Designing a minibinder against an Arthrobacter hotdog domain protein

The target is the A-factor biosynthesis hotdog domain-containing protein from Arthrobacter.

Target sequence: MTDFVQSSSRRFVAGAQWPRWHVFYGSQDGSPDSALMAETLRQAVIFLSHLCGVPLTHKFIMPHMGISVEPTALDPLVPAQVAVELDVKDMKLSAGQLSALTVSARFLVDGTAIGEGTAGARIVNPATYERFRGTVPTEPPAAGEDLLACADVGHATQRNVMLGQSRRPLVWPLRVDPTHPIFFDHPLDHVPGMLLVEAARQAVRAACSRPDADFAVFEADFTKLVEFSYPVDVAVTPVGENNAHAVMRVRMRHNEETLMSLLARVKVP

Starting binder: HYYPYFPFIFYVVPVDDPDQKDASDYRVEYSPPETDEGGTRIFRARLFDRDGRLVYRFTVYFDASGRLVEIEQERIR

Co-folded model of the target and the binder:
Amino acid sequence: MTDFVQSSSRRFVAGAQWPRWHVFYGSQDGSPDSALMAETLRQAVIFLSHLCGVPLTHKFIMPHMGISVEPTALDPLVPAQVAVELDVKDMKLSAGQLSALTVSARFLVDGTAIGEGTAGARIVNPATYERFRGTVPTEPPAAGEDLLACADVGHATQRNVMLGQSRRPLVWPLRVDPTHPIFFDHPLDHVPGMLLVEAARQAVRAACSRPDADFAVFEADFTKLVEFSYPVDVAVTPVGENNAHAVMRVRMRHNEETLMSLLARVKVP
Amino acid sequence: HYYPYFPFIFYVVPVDDPDQKDASDYRVEYSPPETDEGGTRIFRARLFDRDGRLVYRFTVYFDASGRLVEIEQERIR
């Protein structure tokens, strides 16, 4: 193991590969998928943190993430080799170990900017995490049966649907399938933030009646962990319009408590 | 088959060095992914500078369940 990141370094380049074809990610207009970009940033922050000395057993909690996508078509015939320029805006240590950071990012393919992002992370040793969580239900939630049609939310399979049928205008129950291979690629004791981003995207697609809608920009705040046992409502509030994009707020609530909020500029191809 | 929990990030290098200002300062070559007998998935990347010299080598290991289990980073210079 080599410690390649000096304590004074604040700027980095991460290398990403996006396959030509992915079972889950892909946009309808050839531009970068906003959720793929977000997942890439999440992985970059985690990778960077481990290179800065964070043990692999430590837990990551991401309080916020933002993505902005350029309307740049990617070549569909080759994998995208993506360079992610990272700027560490803040770094906190606890007992000499990295415990929090905030990162801004620029995404490039062949020197052309394809988007930007921001993310924060809190890093917690396993013992502290266990005390914070205490005894939490680990049983996976029951699969919902009254789901939105997958085609209406931009997917080819019902497995990818994160929303049940609407209960009120612009409000849907969150559906979590703990066997989903994208969002549960390792054991988890709570609903992952990236599933919540996808659920928000599906809610926006349903709200607009446009299964091909995507985020041109989103800013997400993950204020509380979403427990598997929570019944969660996903609510969309139209806010306005910015540069020909609808602006929408998505809130995810359990018993009137907001657990996650996402503000988006929504593009439609 | 593709790797269903395919990682997207394969290296991270500092660029605070005055001679390395952006992503275009490196050319990257990725090796085909490998799987060892225990189901560990291995991803390798080699980074070359503008003069074509190898400057970094990364090897990233994931277990069969898709968890990151090791990062090996070697600066050649």

Every structure and binding outcome here is computed, and none is measured.

Problem: Can the binder changes Y11→F, I71→L and Q73→K together be regarded as beneficial for engaging the target?

Solution: No, they are predicted to be highly detrimental. In the starting design, binder Y11 pairs its backbone with target G15, I71 lies against the target's helical F47 and L51, and Q73 meets target F4. The candidate has no reliable pose, so no single change can be blamed.

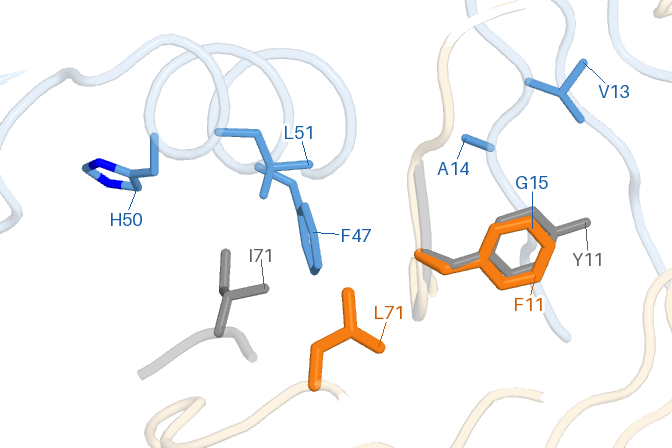
Y11→F and I71→L near target G15, F47 and L51, with old side chains gray, new ones orange and target residues blue. Here and below, any dashes link polar atoms that lie close in one sampled model; the text counts only contacts that most of the models share.

Problem: Does the Y30→F candidate bind less or more avidly than the running best?

Solution: Less avidly, the prediction says. Y30, on the binder's second strand, rests against target Q17 and Q81, which phenylalanine only grazes. The tyrosine hydroxyl may suit these polar neighbors better than a bare ring.

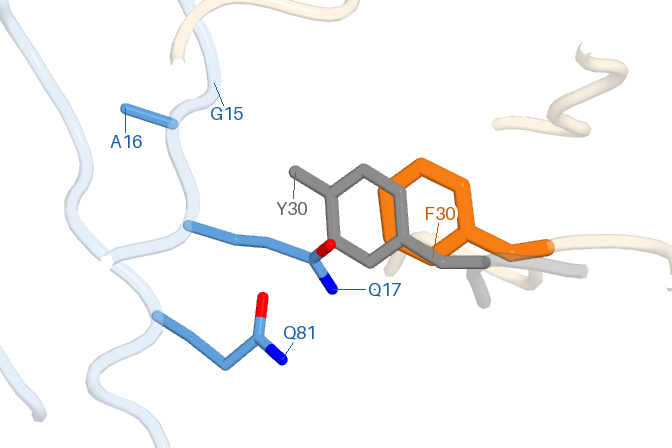
Y30→F beside target Q17 and Q81.

Problem: Does Y30→W make the binder–target association less stable?

Solution: Yes, the modelled association becomes less stable. Tryptophan hydrogen-bonds to target Q81 but gives up tyrosine's packing against Q17 and Q81, while binder I9 trades target A14 for T40. A polar group alone seems insufficient here, and ring shape may matter too.

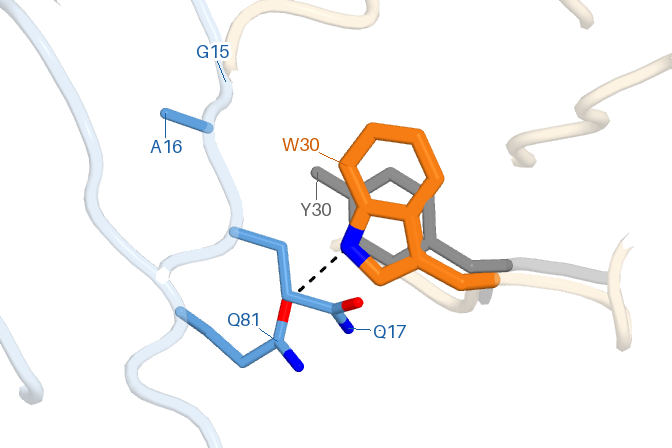
Y30→W beside target Q17 and Q81.

Problem: Would a candidate with I9→E, F10→Q and D22→S bind better or worse than the running best?

Solution: Far worse, by prediction. In the running best, binder loop residue I9 nestles among target A14, A16, Q43, A44 and F47, F10 pairs its backbone with target G15, and D22 is peripheral. No dependable pose emerges for the candidate. Putting a charge in that largely nonpolar site is a plausible cause, though the changes are not tested separately.

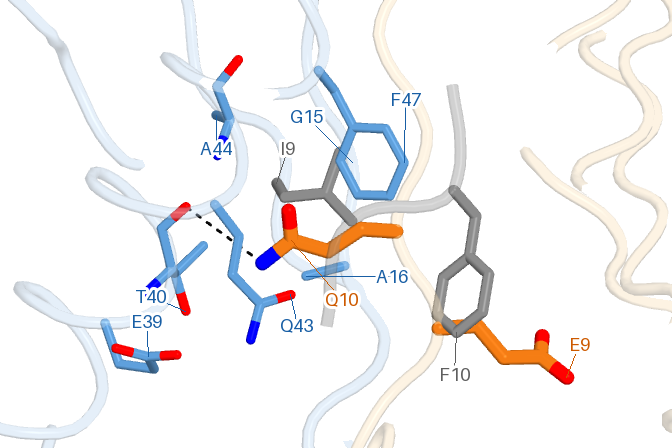
I9→E and F10→Q near target G15, A16, Q43 and F47.

Problem: Can E72→K be regarded as beneficial for engaging the target?

Solution: Yes, it is predicted to be beneficial, and the candidate becomes the running best. This position on the binder's sixth strand has no lasting target contact with either charge, so contacts do not explain the gain.

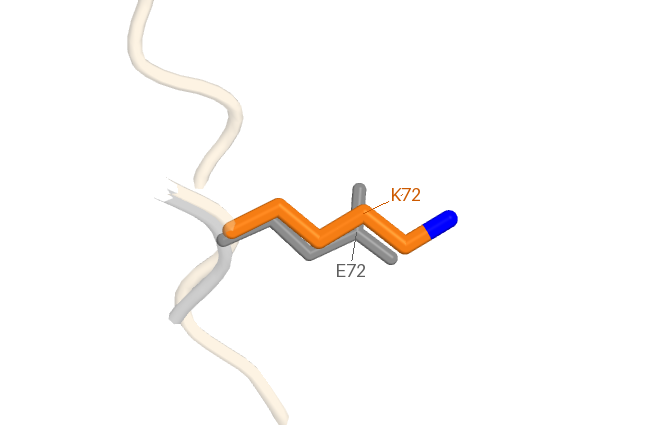
E72→K, with no target residue near enough to draw.

Problem: With F10→I, S65→D and Q73→V, does the binder hold the target less or more avidly than the running best?

Solution: More avidly in the model, and all three changes join K72 in the running best. Binder V73 settles against target F4, whereas Q73 only brushed L51. I10 loses the backbone bond to target G15 and the packing on Q17, D65 stays marginal near target D185 and H186, and binder I71 leaves target L51. Valine suits both a strand and an aromatic neighbor, but its share of the credit is unknown.

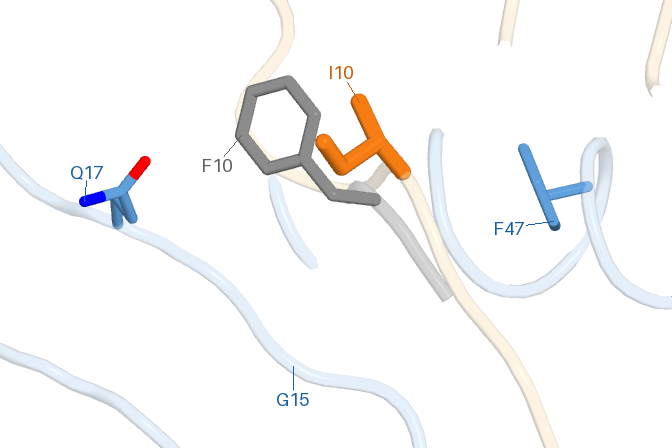
F10→I near target G15, Q17 and F47.

Problem: Does Y30→F make the association less stable in this updated binder?

Solution: Yes, it is computed to be much less stable. This time phenylalanine keeps the packing against target Q17 and Q81. Binder A23 loses target V13, while Y5 gains target V23 and I10 bonds to the backbone of target G15. These shifts hardly explain so large a drop, though the result again suggests that the hydroxyl matters.

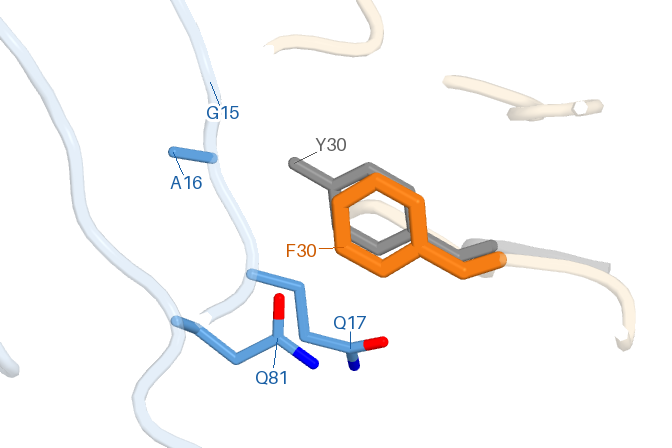
Y30→F among target G15, A16, Q17 and Q81.

Problem: Would a candidate with F8→V, A23→E and F58→Y bind better or worse than the running best?

Solution: It is expected to bind worse. The ring of binder F8 fills a broad site formed by target W18, H22, Y25, L36, E39 and Q43. The smaller valine reaches only T40 and Q43, and the backbone bond to target Q17 disappears. Binder E23 loses alanine's contact with target V13, while Y58 still meets target F47. Emptying the aromatic site is the likeliest cost, although it is not isolated.

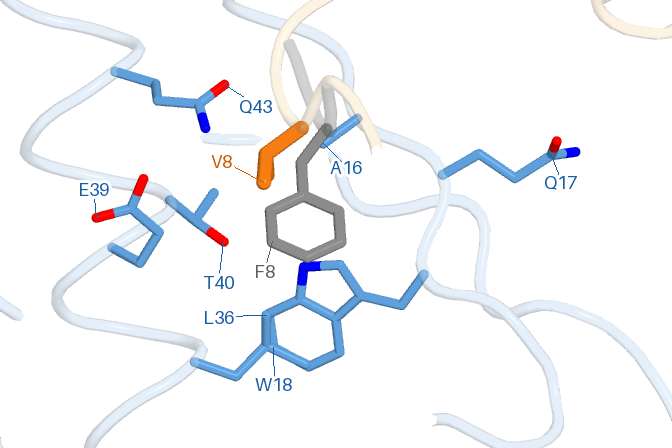
F8→V near target W18, L36, T40 and Q43.

Problem: Can I71→L alone be regarded as beneficial for engaging the target?

Solution: No, the prediction finds it highly detrimental. Leucine on the binder's sixth strand keeps the contact with target F47 and adds T2. Binder I10 and K21 gain hydrogen bonds, but I9 loses target A14 and A16. The altered branching may unsettle that distant loop in this version of the binder.

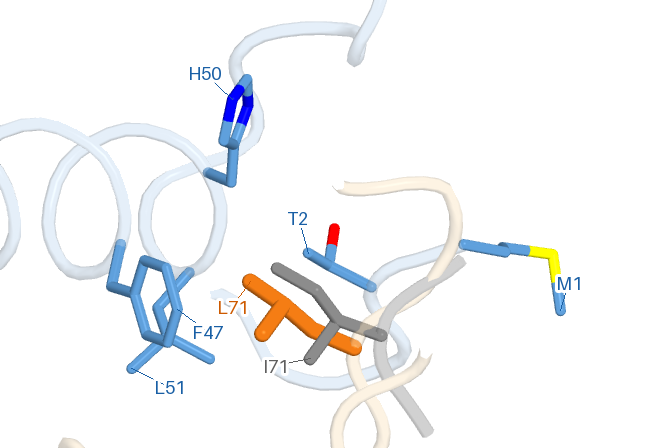
I71→L near target T2, F47, H50 and L51.

Problem: Does the E70→F candidate bind less or more avidly than the running best?

Solution: Far less avidly, as modelled. Binder E70, also on the sixth strand, just skims target L56, whereas phenylalanine lies against target D3, an acidic partner with little to offer a nonpolar ring. Contacts appear elsewhere, but binder I9 again loses target A14 and A16, which may outweigh them.

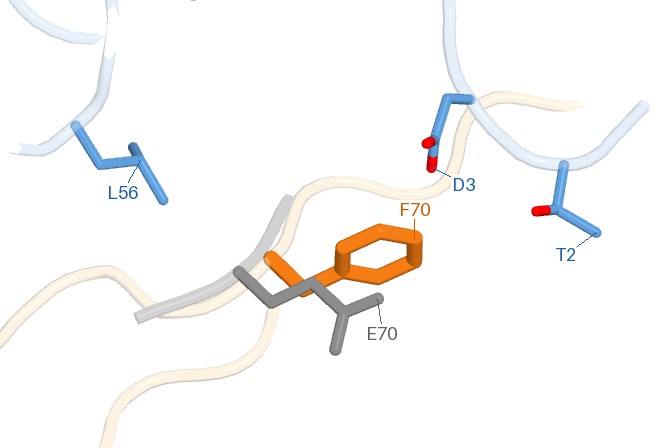
E70→F near target T2, D3 and L56.

Problem: Do P4→A, V28→F and I71→L together make the association less stable?

Solution: No, the predicted association becomes more stable, and all three enter the running best. Binder V28, on the second strand, had no regular contact, but F28 covers target A14 and G15, whose small size leaves room for a ring. Binder A4 hydrogen-bonds through its backbone to target H22, and L71 meets target F47 and H50.

The pose also moves. Binder P7 reaches target P19 and Y25, while F8 gains target A16 but gives up H22, Y25 and its backbone bond to Q17. Since I71→L alone fared badly, the gain probably depends on one or both of its companions.

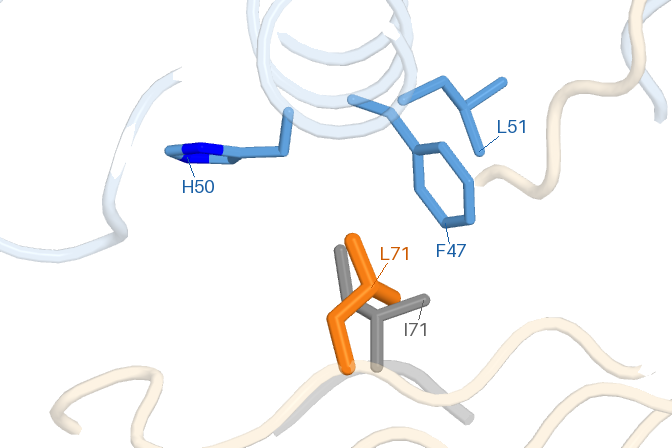
I71→L beside target F47, H50 and L51.

Problem: Would the P14→K candidate bind better or worse than the running best?

Solution: Far worse, according to the calculation. P14, on the binder's first strand, sits against target F12, and with lysine no trustworthy pose is found. A flexible, charged side chain probably replaces neither proline's nonpolar contact nor its restraint on the backbone.

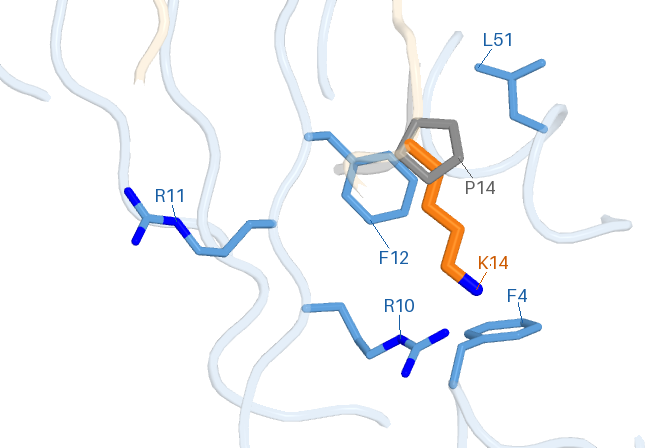
P14→K near target R10, R11 and F12.

Problem: Can R75→K be regarded as beneficial for engaging the target?

Solution: No, it is predicted to be inconsequential, and R75 stays. Neither residue at this spot on the binder's sixth strand holds a target contact, and the positive charge is preserved.

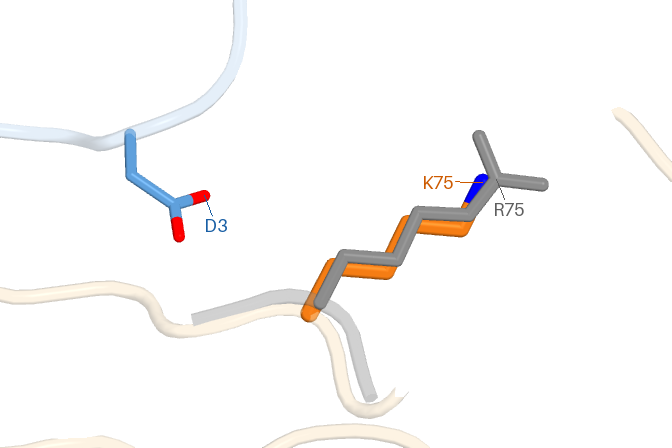
R75→K near target D3.

Problem: With Y5→D, Q20→V and Y30→F, does the binder hold the target less or more avidly than the running best?

Solution: Much less avidly, the model predicts. Binder D5 loses tyrosine's packing against target V23 and P181, and position 20 remains out of contact. F30 still covers target G15 through Q17 but lacks Y30's hydrogen bond to the backbone of target A16. Either tyrosine loss could contribute.

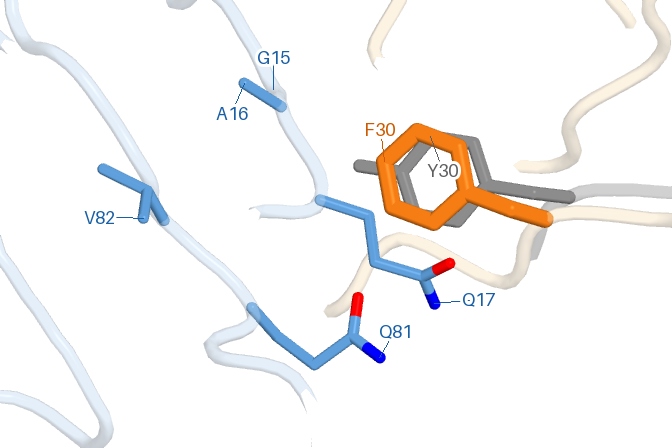
Y30→F beside target G15, A16, Q17 and Q81.

The best design overall carries P4→A, F10→I, V28→F, S65→D, I71→L, E72→K and Q73→V. It has a confidently modelled interface and is predicted to bind far better than the start.

Final binder: HYYAYFPFIIYVVPVDDPDQKDASDYRFEYSPPETDEGGTRIFRARLFDRDGRLVYRFTVYFDADGRLVELKVERIR

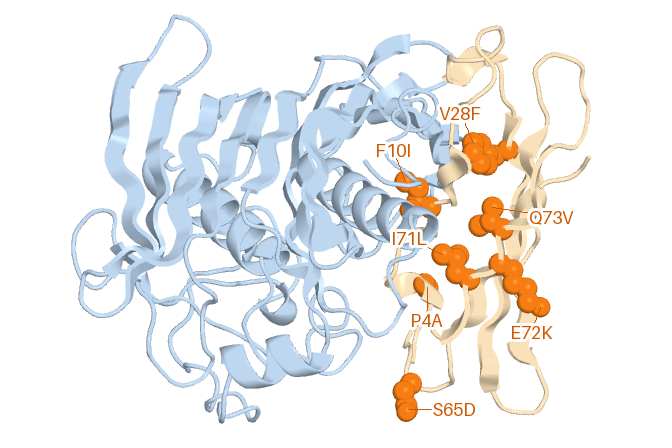
The final complex, with the target pale blue, the binder pale orange and side chains that differ from the start as orange spheres.

The predictions favor a binder that pairs with the target's exposed strand, with the backbones of binder Y11, V13 and V15 bonding to target G15, V13 and R11. Beside this pairing they favor nonpolar side chains: a large ring at binder position 8 against target W18 and L36, isoleucine at 10 in the site I9 first occupied, and proline at 14 against target F12. Binder V12, F58, L71 and V73 gather around target F47.

Aromatic cover of the target strand is also favored, with binder F28 over target A14 and G15, and tyrosine at 30 in preference to phenylalanine or tryptophan. The predictions argue against lysine at binder position 14, phenylalanine at 70 and leucine at 71 without its companion changes. Less certainly, since these changes come in groups, they discourage shrinking binder F8 or placing acidic residues at 5 and 9.